Student: The target is the ferric uptake regulation protein from Bacillota: MNTTLEKLKERIKDKKYKLTTQRQTILQAFIDAEEKHLCAEDVYVLVKAVAPDIGLATIYRTLDLFTELDLLKRLDFGDGRNRYELNDEEFAHFHHHLICVKCGCVKEFEDDMLETLESIIAKKLNFKTIDHQLKVYGYCGDCQEKMKAEEAAAQKGE

The starting minibinder is: GSPYSNKLRISIYSKGKLIDRSILELYGAKSEKRLSEEYKEEINKILDFLYELVRKAKGKISEKTKKRFEKELKKEMKKEGIYDLTFELELV

Computed backbone of the complex, before any changes:
């Protein structure tokens, strides 16, 4: 049986770091979480329920270690706080992010259309692409509805 | 020149040998060097306490603040029974 945790343990088996009970608890928070993009404070809240003595610096340092070991991917969505997600090698090249500039919510979509662009770049620019990412900034549906409601209320209040 | 730094480096030693070096800031704690797993519990306690001091200072750390942190951290280490580690703080 190869659970997600067992697959991750196998990836670090020959490294000098052991996945202690506390480190496993932190990693399990990412496996179990409904939200895929967690900041350190989100992880702290989740883990404190199981490990009440844990401090936030320990969380930050463990997330840094997991990123160094390639168990997590660190993401910067432009709001000054790093987010982290499980490093799933099967999805690493297909995850794109839509970022709402009003509420900060993030939606993922998977699309291989950038492979065509990579072929054009290689052919026209003589550039070998080893990685890419796409981030799109805008307004989510909920914020669009709120903005429409605010605009309507302002017109009536004239 | 600002008299305040928003980053604090801590170097932790056992018997004069460096075993950990970290940078703390308002929304982060990063390892610069992680040289030993032997003292990881004591190092975590030290860093968790120091991080809370950095949070209370809202990430603005002067030389005066650093000296106060040194005194408070030494007191906490004694309280927690951590006698065989020493540390240095630096503004970054």
């Amino acid at each position: 049986m190869n659970t997600t945790l067992e697959k991750l343990k196998e990836r670090i088996k020959d490294k000098k770091y052991k996945l202690t009970t506390q480190r496993q608890t932190i990693l399990q928070a990412f496996i179990d979480a409904e939200e895929k993009h967690l900041c350190a404070e989100d992880v702290y809240v989740l883990v404190k329920a199981v490990a009440p003595d844990i401090g936030l610096a320990t969380i930050y340092r463990t997330l840094d270690l997991f990123t160094e070991l390639d168990l997590l991917k660190r993401l910067d969505f432009g709001d000054g706080r790093n987010r982290y997600e499980l490093n799933d090698e099967e999805f690493a090249h297909f995850h794109h992010h839509l970022i709402c500039v009003k509420c900060g919510c993030v939606k993922e979509f998977e699309d291989d259309m950038l492979e065509t662009l990579e072929s054009i770049i290689a052919k026209k620019l003589n550039f070998k692409t080893i990685d890419h990412q796409l981030k799109v900034y805008g307004y989510c549906g909920d914020c669009q509805e709120k903005m429409k409601a605010e605009e309507a209320a302002a017109q009536k209040g004239e | 020149g600002s008299p305040y730094s928003n980053k604090l480096r801590i170097s932790i030693y056992s018997k004069g040998k460096l075993i950990d070096r970290s940078i703390l800031e308002l929304y982060g704690a990063k390892s610069e060097k992680r040289l030993s797993e032997e003292y990881k519990e004591e190092i975590n306690k030290i860093l968790d306490f120091l991080y809370e001091l950095v949070r209370k200072a809202k990430g603005k750390i002067s030389e005066k603040t650093k000296k106060r942190f040194e005194k408070e951290l030494k007191k906490e280490m004694k309280k927690e029974g951590i006698y065989d580690l020493t540390f240095e703080l630096e503004l970054v």

All structures and binding effects discussed here are computed, not measured.

Does D20Q/Y27D/R34G in the binder help or hurt binding?

Tutor: It hurts predicted binding badly. The binder's D20 formed a salt bridge with target R61, Y27 made a backbone hydrogen bond to target Y60, and R34 paired with target D64 and E68. The variant has no reliable placement, plausibly because those charge pairs are gone. The starting design remains our baseline.

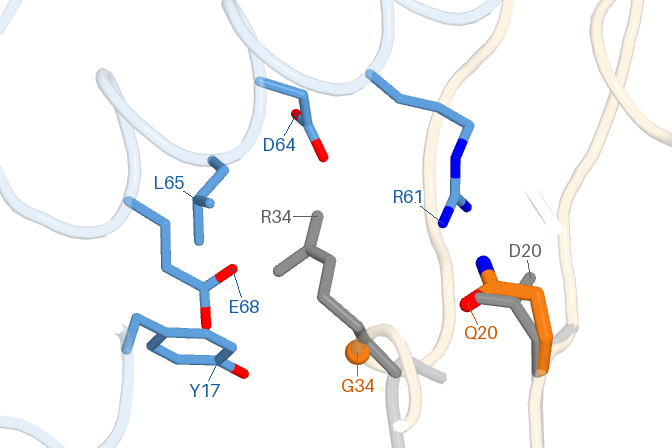
R34G and D20Q are overlaid on the earlier pose, with old side chains gray, new ones orange, and target Y17, R61, D64, L65 and E68 blue. Each close-up shows one of several predicted models, with close polar atoms joined by dashes; the text counts only contacts that most of the models share.

Student: Is the effect of S11F/E25N on affinity enhancing, neutral or detrimental?

Tutor: Strongly detrimental, by prediction. Neither strand residue touched the target consistently, so contacts don't explain why a convincing complex no longer emerges.

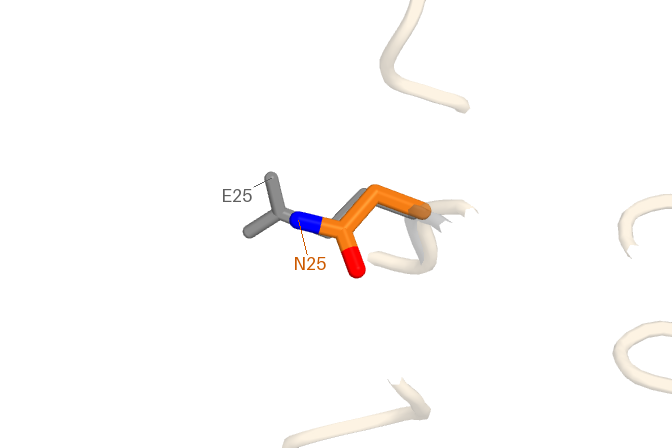
E25N is overlaid on the earlier pose, with no target residue near enough to draw.

Student: Does the A29V/Y51W variant outperform the baseline?

Tutor: No, it is predicted to underperform by far. The binder's A29 rested against target A57 and Y60, and its Y51 against those two and L56. Enlarging both may crowd this shared patch, though the new arrangement is too uncertain to tell.

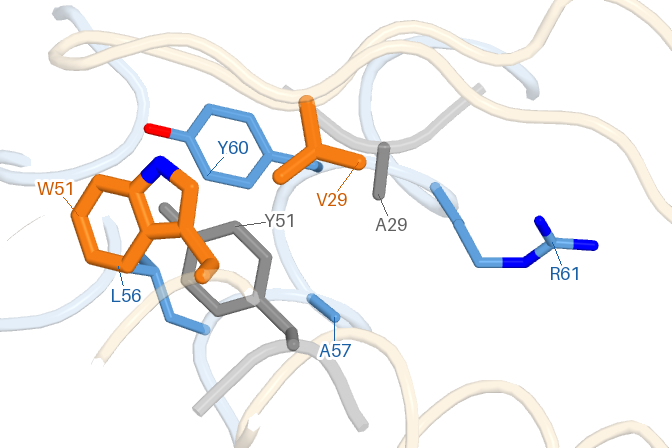
Y51W and A29V are shown with target L56, A57, Y60 and R61.

Student: Does A29I/N44D bind more tightly than the baseline?

Tutor: No, computed binding is essentially unchanged. I29 keeps alanine's packing partners, so some extra bulk fits there. D44 still meets target T58 and adds a salt bridge to R61. Among other shifts, binder D48 loses a hydrogen bond to target G55, so gains and losses may cancel. The baseline stays.

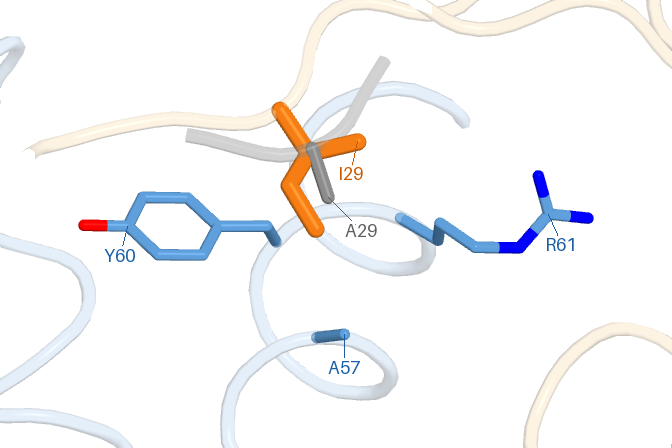
A29I is shown with target A57, Y60 and R61.

Student: Could Y27K/A29F/D48S give a tighter hold?

Tutor: No, a much looser hold is expected, with no dependable docking. Binder D48, in the first helix, hydrogen-bonded to the target backbone at G55, A57 and T58, and to the T58 side chain. Short, neutral serine probably cannot reproduce that network, although the two substitutions beside target Y60 may also contribute.

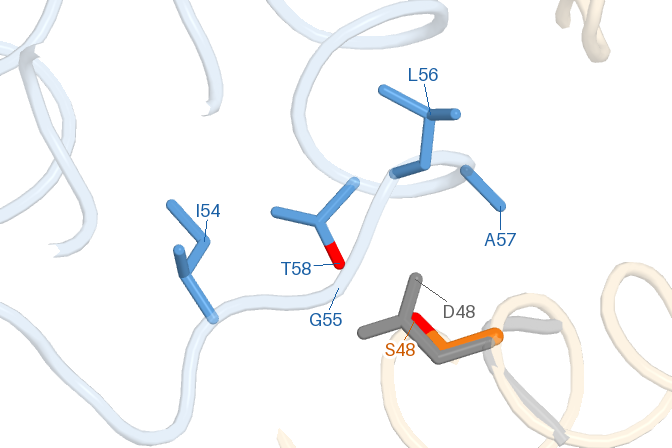
D48S is overlaid on the earlier pose beside target I54 through T58.

Student: Does D20K/I43D/R55K hurt or help?

Tutor: It hurts modelled binding severely, leaving the binder's position unresolved. Binder I43 and R55 only grazed the target, whereas D20 paired with target R61. Lysine there would turn attraction into repulsion, a likely but unisolated cause.

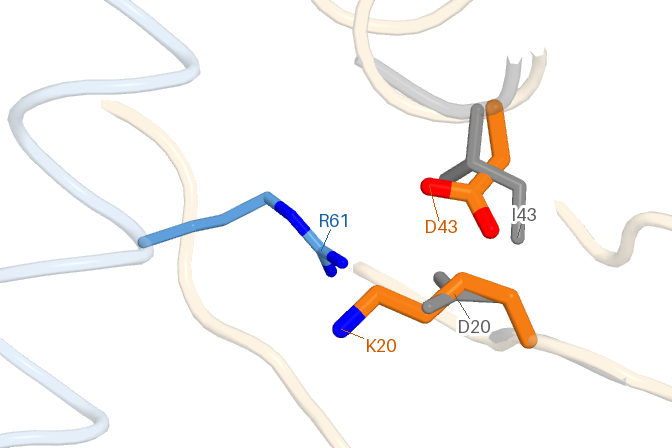
D20K and I43D are overlaid on the earlier pose near target R61.

Student: How would you classify the effect of I19V/K40S on affinity?

Tutor: Greatly enhancing, in the prediction, and this variant becomes the baseline. Binder position 19 has no lasting target contact before or after. K40 brushed target T20 and R23; serine brushes only R23, while binder N44 gains a hydrogen bond to target Q22. Removing a positive charge near R23 may ease repulsion, but I19V could matter too.

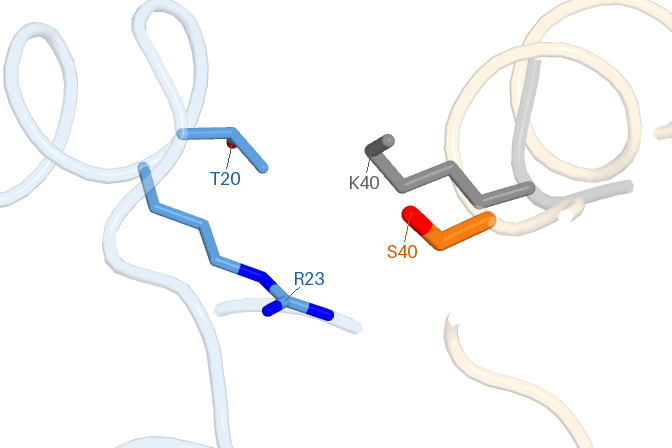
K40S is shown with target T20 and R23.

Student: Is it fair to say L47E/Y51W outperforms this baseline?

Tutor: No, it underperforms in predicted binding. E47 keeps leucine's packing against target R61 and adds a salt bridge, but W51 covers only target L56 and A57, missing Y60. Losing that aromatic contact may outweigh the new charge pair.

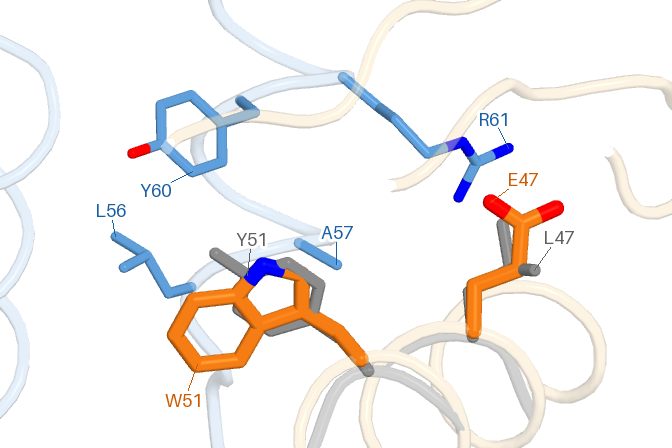
Y51W and L47E are shown with target L56, A57, Y60 and R61.

Student: Does the D20L/S22Q/S31T variant bind the target more tightly?

Tutor: No, binding is predicted to be far weaker, and no trustworthy complex emerges. All three original strand residues engaged target R61, D20 by a salt bridge and the serines by hydrogen bonds. Leucine cannot pair with a charge, and the larger polar replacements may fit poorly.

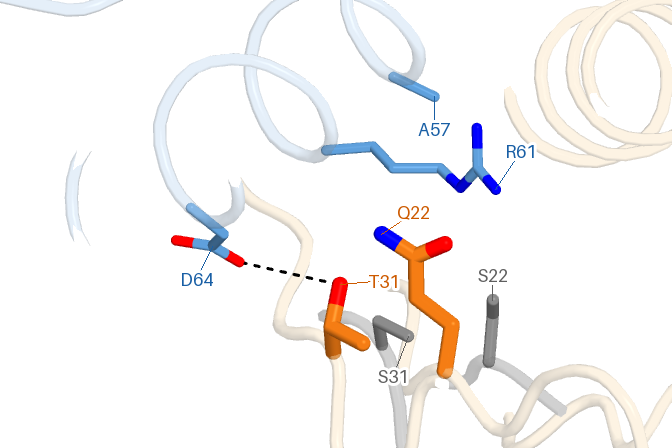
S31T and S22Q are shown with target A57, R61 and D64.

Student: Could K30P/E37A tighten the binder's hold?

Tutor: No, the modelled hold is far looser, with no settled orientation. Binder E37, in a loop, lay against target Y17 and formed a salt bridge with R23, which alanine cannot do. K30 hardly reached target D64, but proline may distort its strand. Either substitution could be responsible.

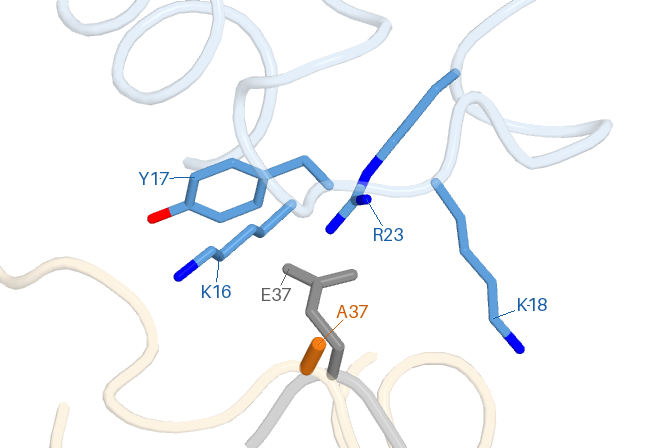
E37A is overlaid on the earlier pose near target K16, Y17, K18 and R23.

Student: Tell me whether A29M/Y51A hurts or helps.

Tutor: It hurts predicted binding. M29 retains target A57 and Y60 and also reaches R61, but A51 gives up all of tyrosine's packing on L56, A57 and Y60. New contacts from binder S40 and I43 apparently do not compensate.

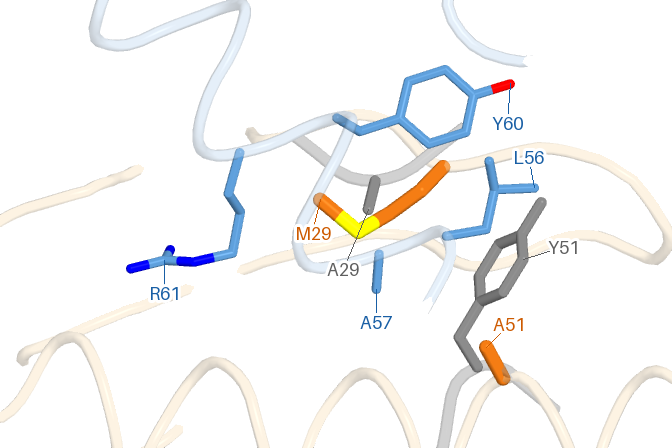
A29M and Y51A are shown with target L56, A57, Y60 and R61.

Student: Is R34V/N44K/L47V enhancing, neutral or detrimental?

Tutor: Detrimental to computed affinity. V34 loses arginine's salt bridge with target E68 and its packing against L65, suggesting that both reach and charge count. K44 keeps the hydrogen bond to target Q22 but leaves T58, which may cost something too. V47 still touches target R61.

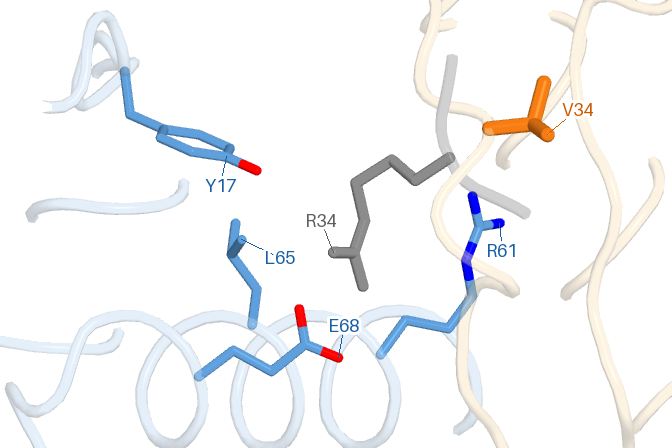
R34V is shown with target Y17, R61, L65 and E68.

Student: Would E37K/Y51H outperform the baseline?

Tutor: No, it is expected to fall far short. K37 stays against target Y17, but the reversed charge forfeits the R23 salt bridge. H51, like tryptophan earlier, meets target L56 and A57 without Y60. Binder N44 also loses its bond to target Q22, and these costs cannot be separated.

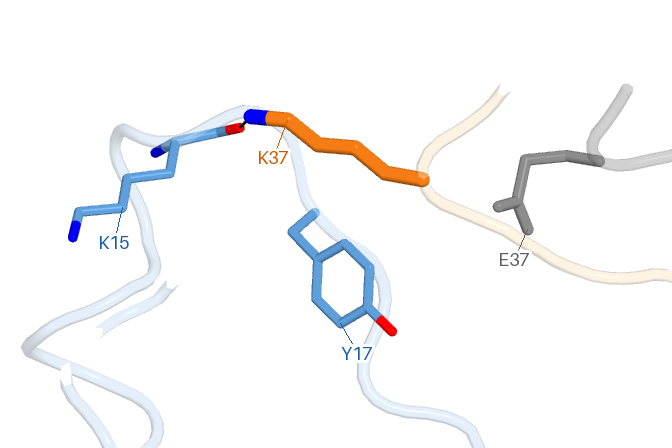
E37K is shown near target K15 and Y17, with the old binder overlaid on the new pose.

Student: Does D20E/E37Q/D48N bind more tightly?

Tutor: No, modelled binding is weaker. E20 preserves the salt bridge to target R61, but Q37 loses target Y17 and R23. N48 keeps its hydrogen bonds to target A57 and T58 while dropping the one to G55. Neutral amides seem to be incomplete stand-ins for these two acids.

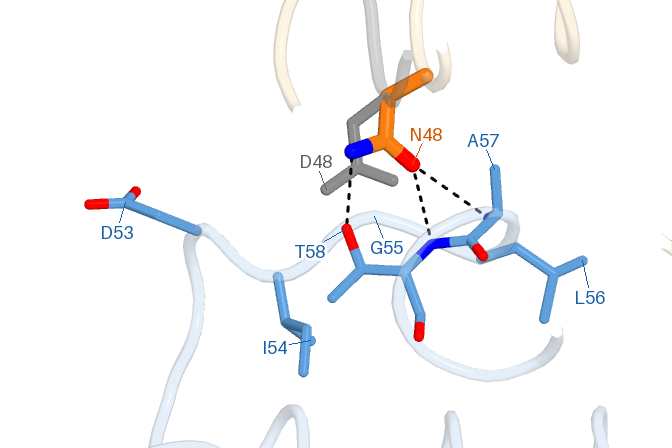
D48N is shown with target D53 through T58.

Student: Might S40L/L47H/E80N give a tighter hold?

Tutor: Yes, a tighter hold is predicted, making this the baseline. H47 lies against target R61 as leucine did and adds a hydrogen bond to it. L40 only skims target T20 and R23, and position 80 still has no stable contact. Binder E37 also gains contacts with target K18, and S31 a backbone hydrogen bond to target D64, so histidine cannot take sole credit.

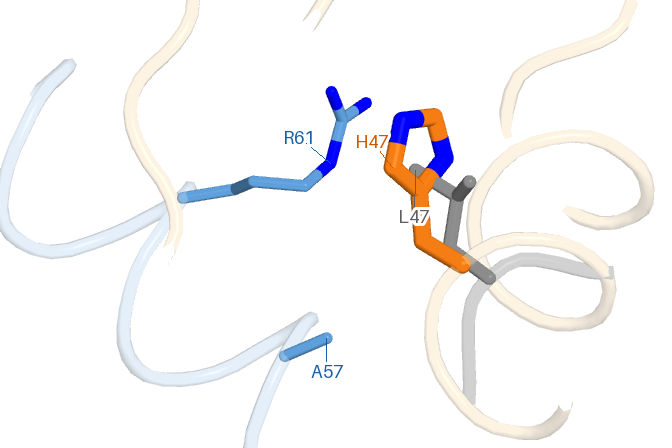
L47H is shown with target A57 and R61.

Student: Does A29I/L40D/H47L help or hurt?

Tutor: Neither; predicted binding is about the same, and the baseline stands. I29 again packs as alanine does. D40 gains salt bridges to target R23 and R61, while L47 keeps its packing on R61 without the hydrogen bond. Binder S22, R34 and E37 each lose a polar contact too, perhaps offsetting the gains.

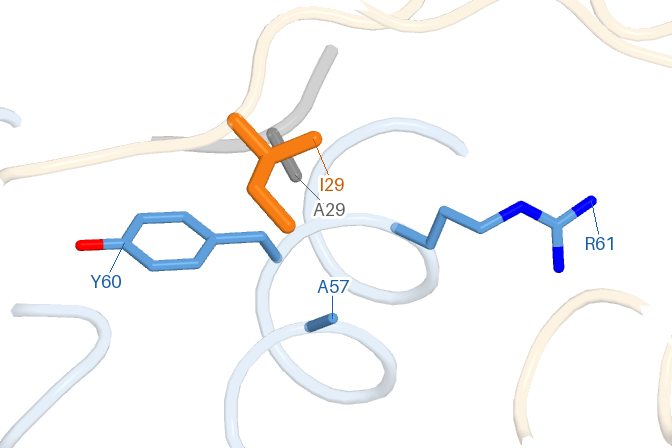
A29I is shown beside target A57, Y60 and R61.

Student: Which design is best overall?

Tutor: The one carrying I19V/K40L/L47H/E80N relative to the start. It is predicted to bind far better than the starting design, with a confidently modelled interface.

Its sequence is: GSPYSNKLRISIYSKGKLVDRSILELYGAKSEKRLSEEYLEEINKIHDFLYELVRKAKGKISEKTKKRFEKELKKEMKKNGIYDLTFELELV

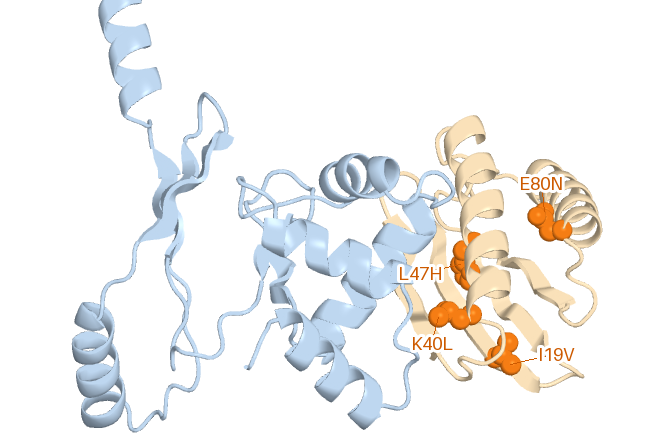
The whole final complex shows the target in pale blue and the binder in pale orange, with side chains that differ from the start as orange spheres.

Student: What does this target want from a binder?

Tutor: The predictions favor complementary charges: an acid at binder position 20 for target R61, arginine at 34 for target D64 and E68, and glutamate at 37 for target R23. Binder S22 and H47 add hydrogen bonds to R61, though leucine also serves at 47. They also favor aspartate at 48 for the target backbone around G55 to T58, and tyrosine at 51 to span target L56, A57 and Y60. Alanine or isoleucine suits position 29, and serine, leucine or aspartate appears preferable to lysine at 40.

Variants that reverse or remove those key charges, replace Y51 or put proline in a strand all fare worse in predicted binding. An extra salt bridge guarantees no gain, and substitutions away from the interface can still be costly. Because the substitutions always come in groups, each preference remains an inference.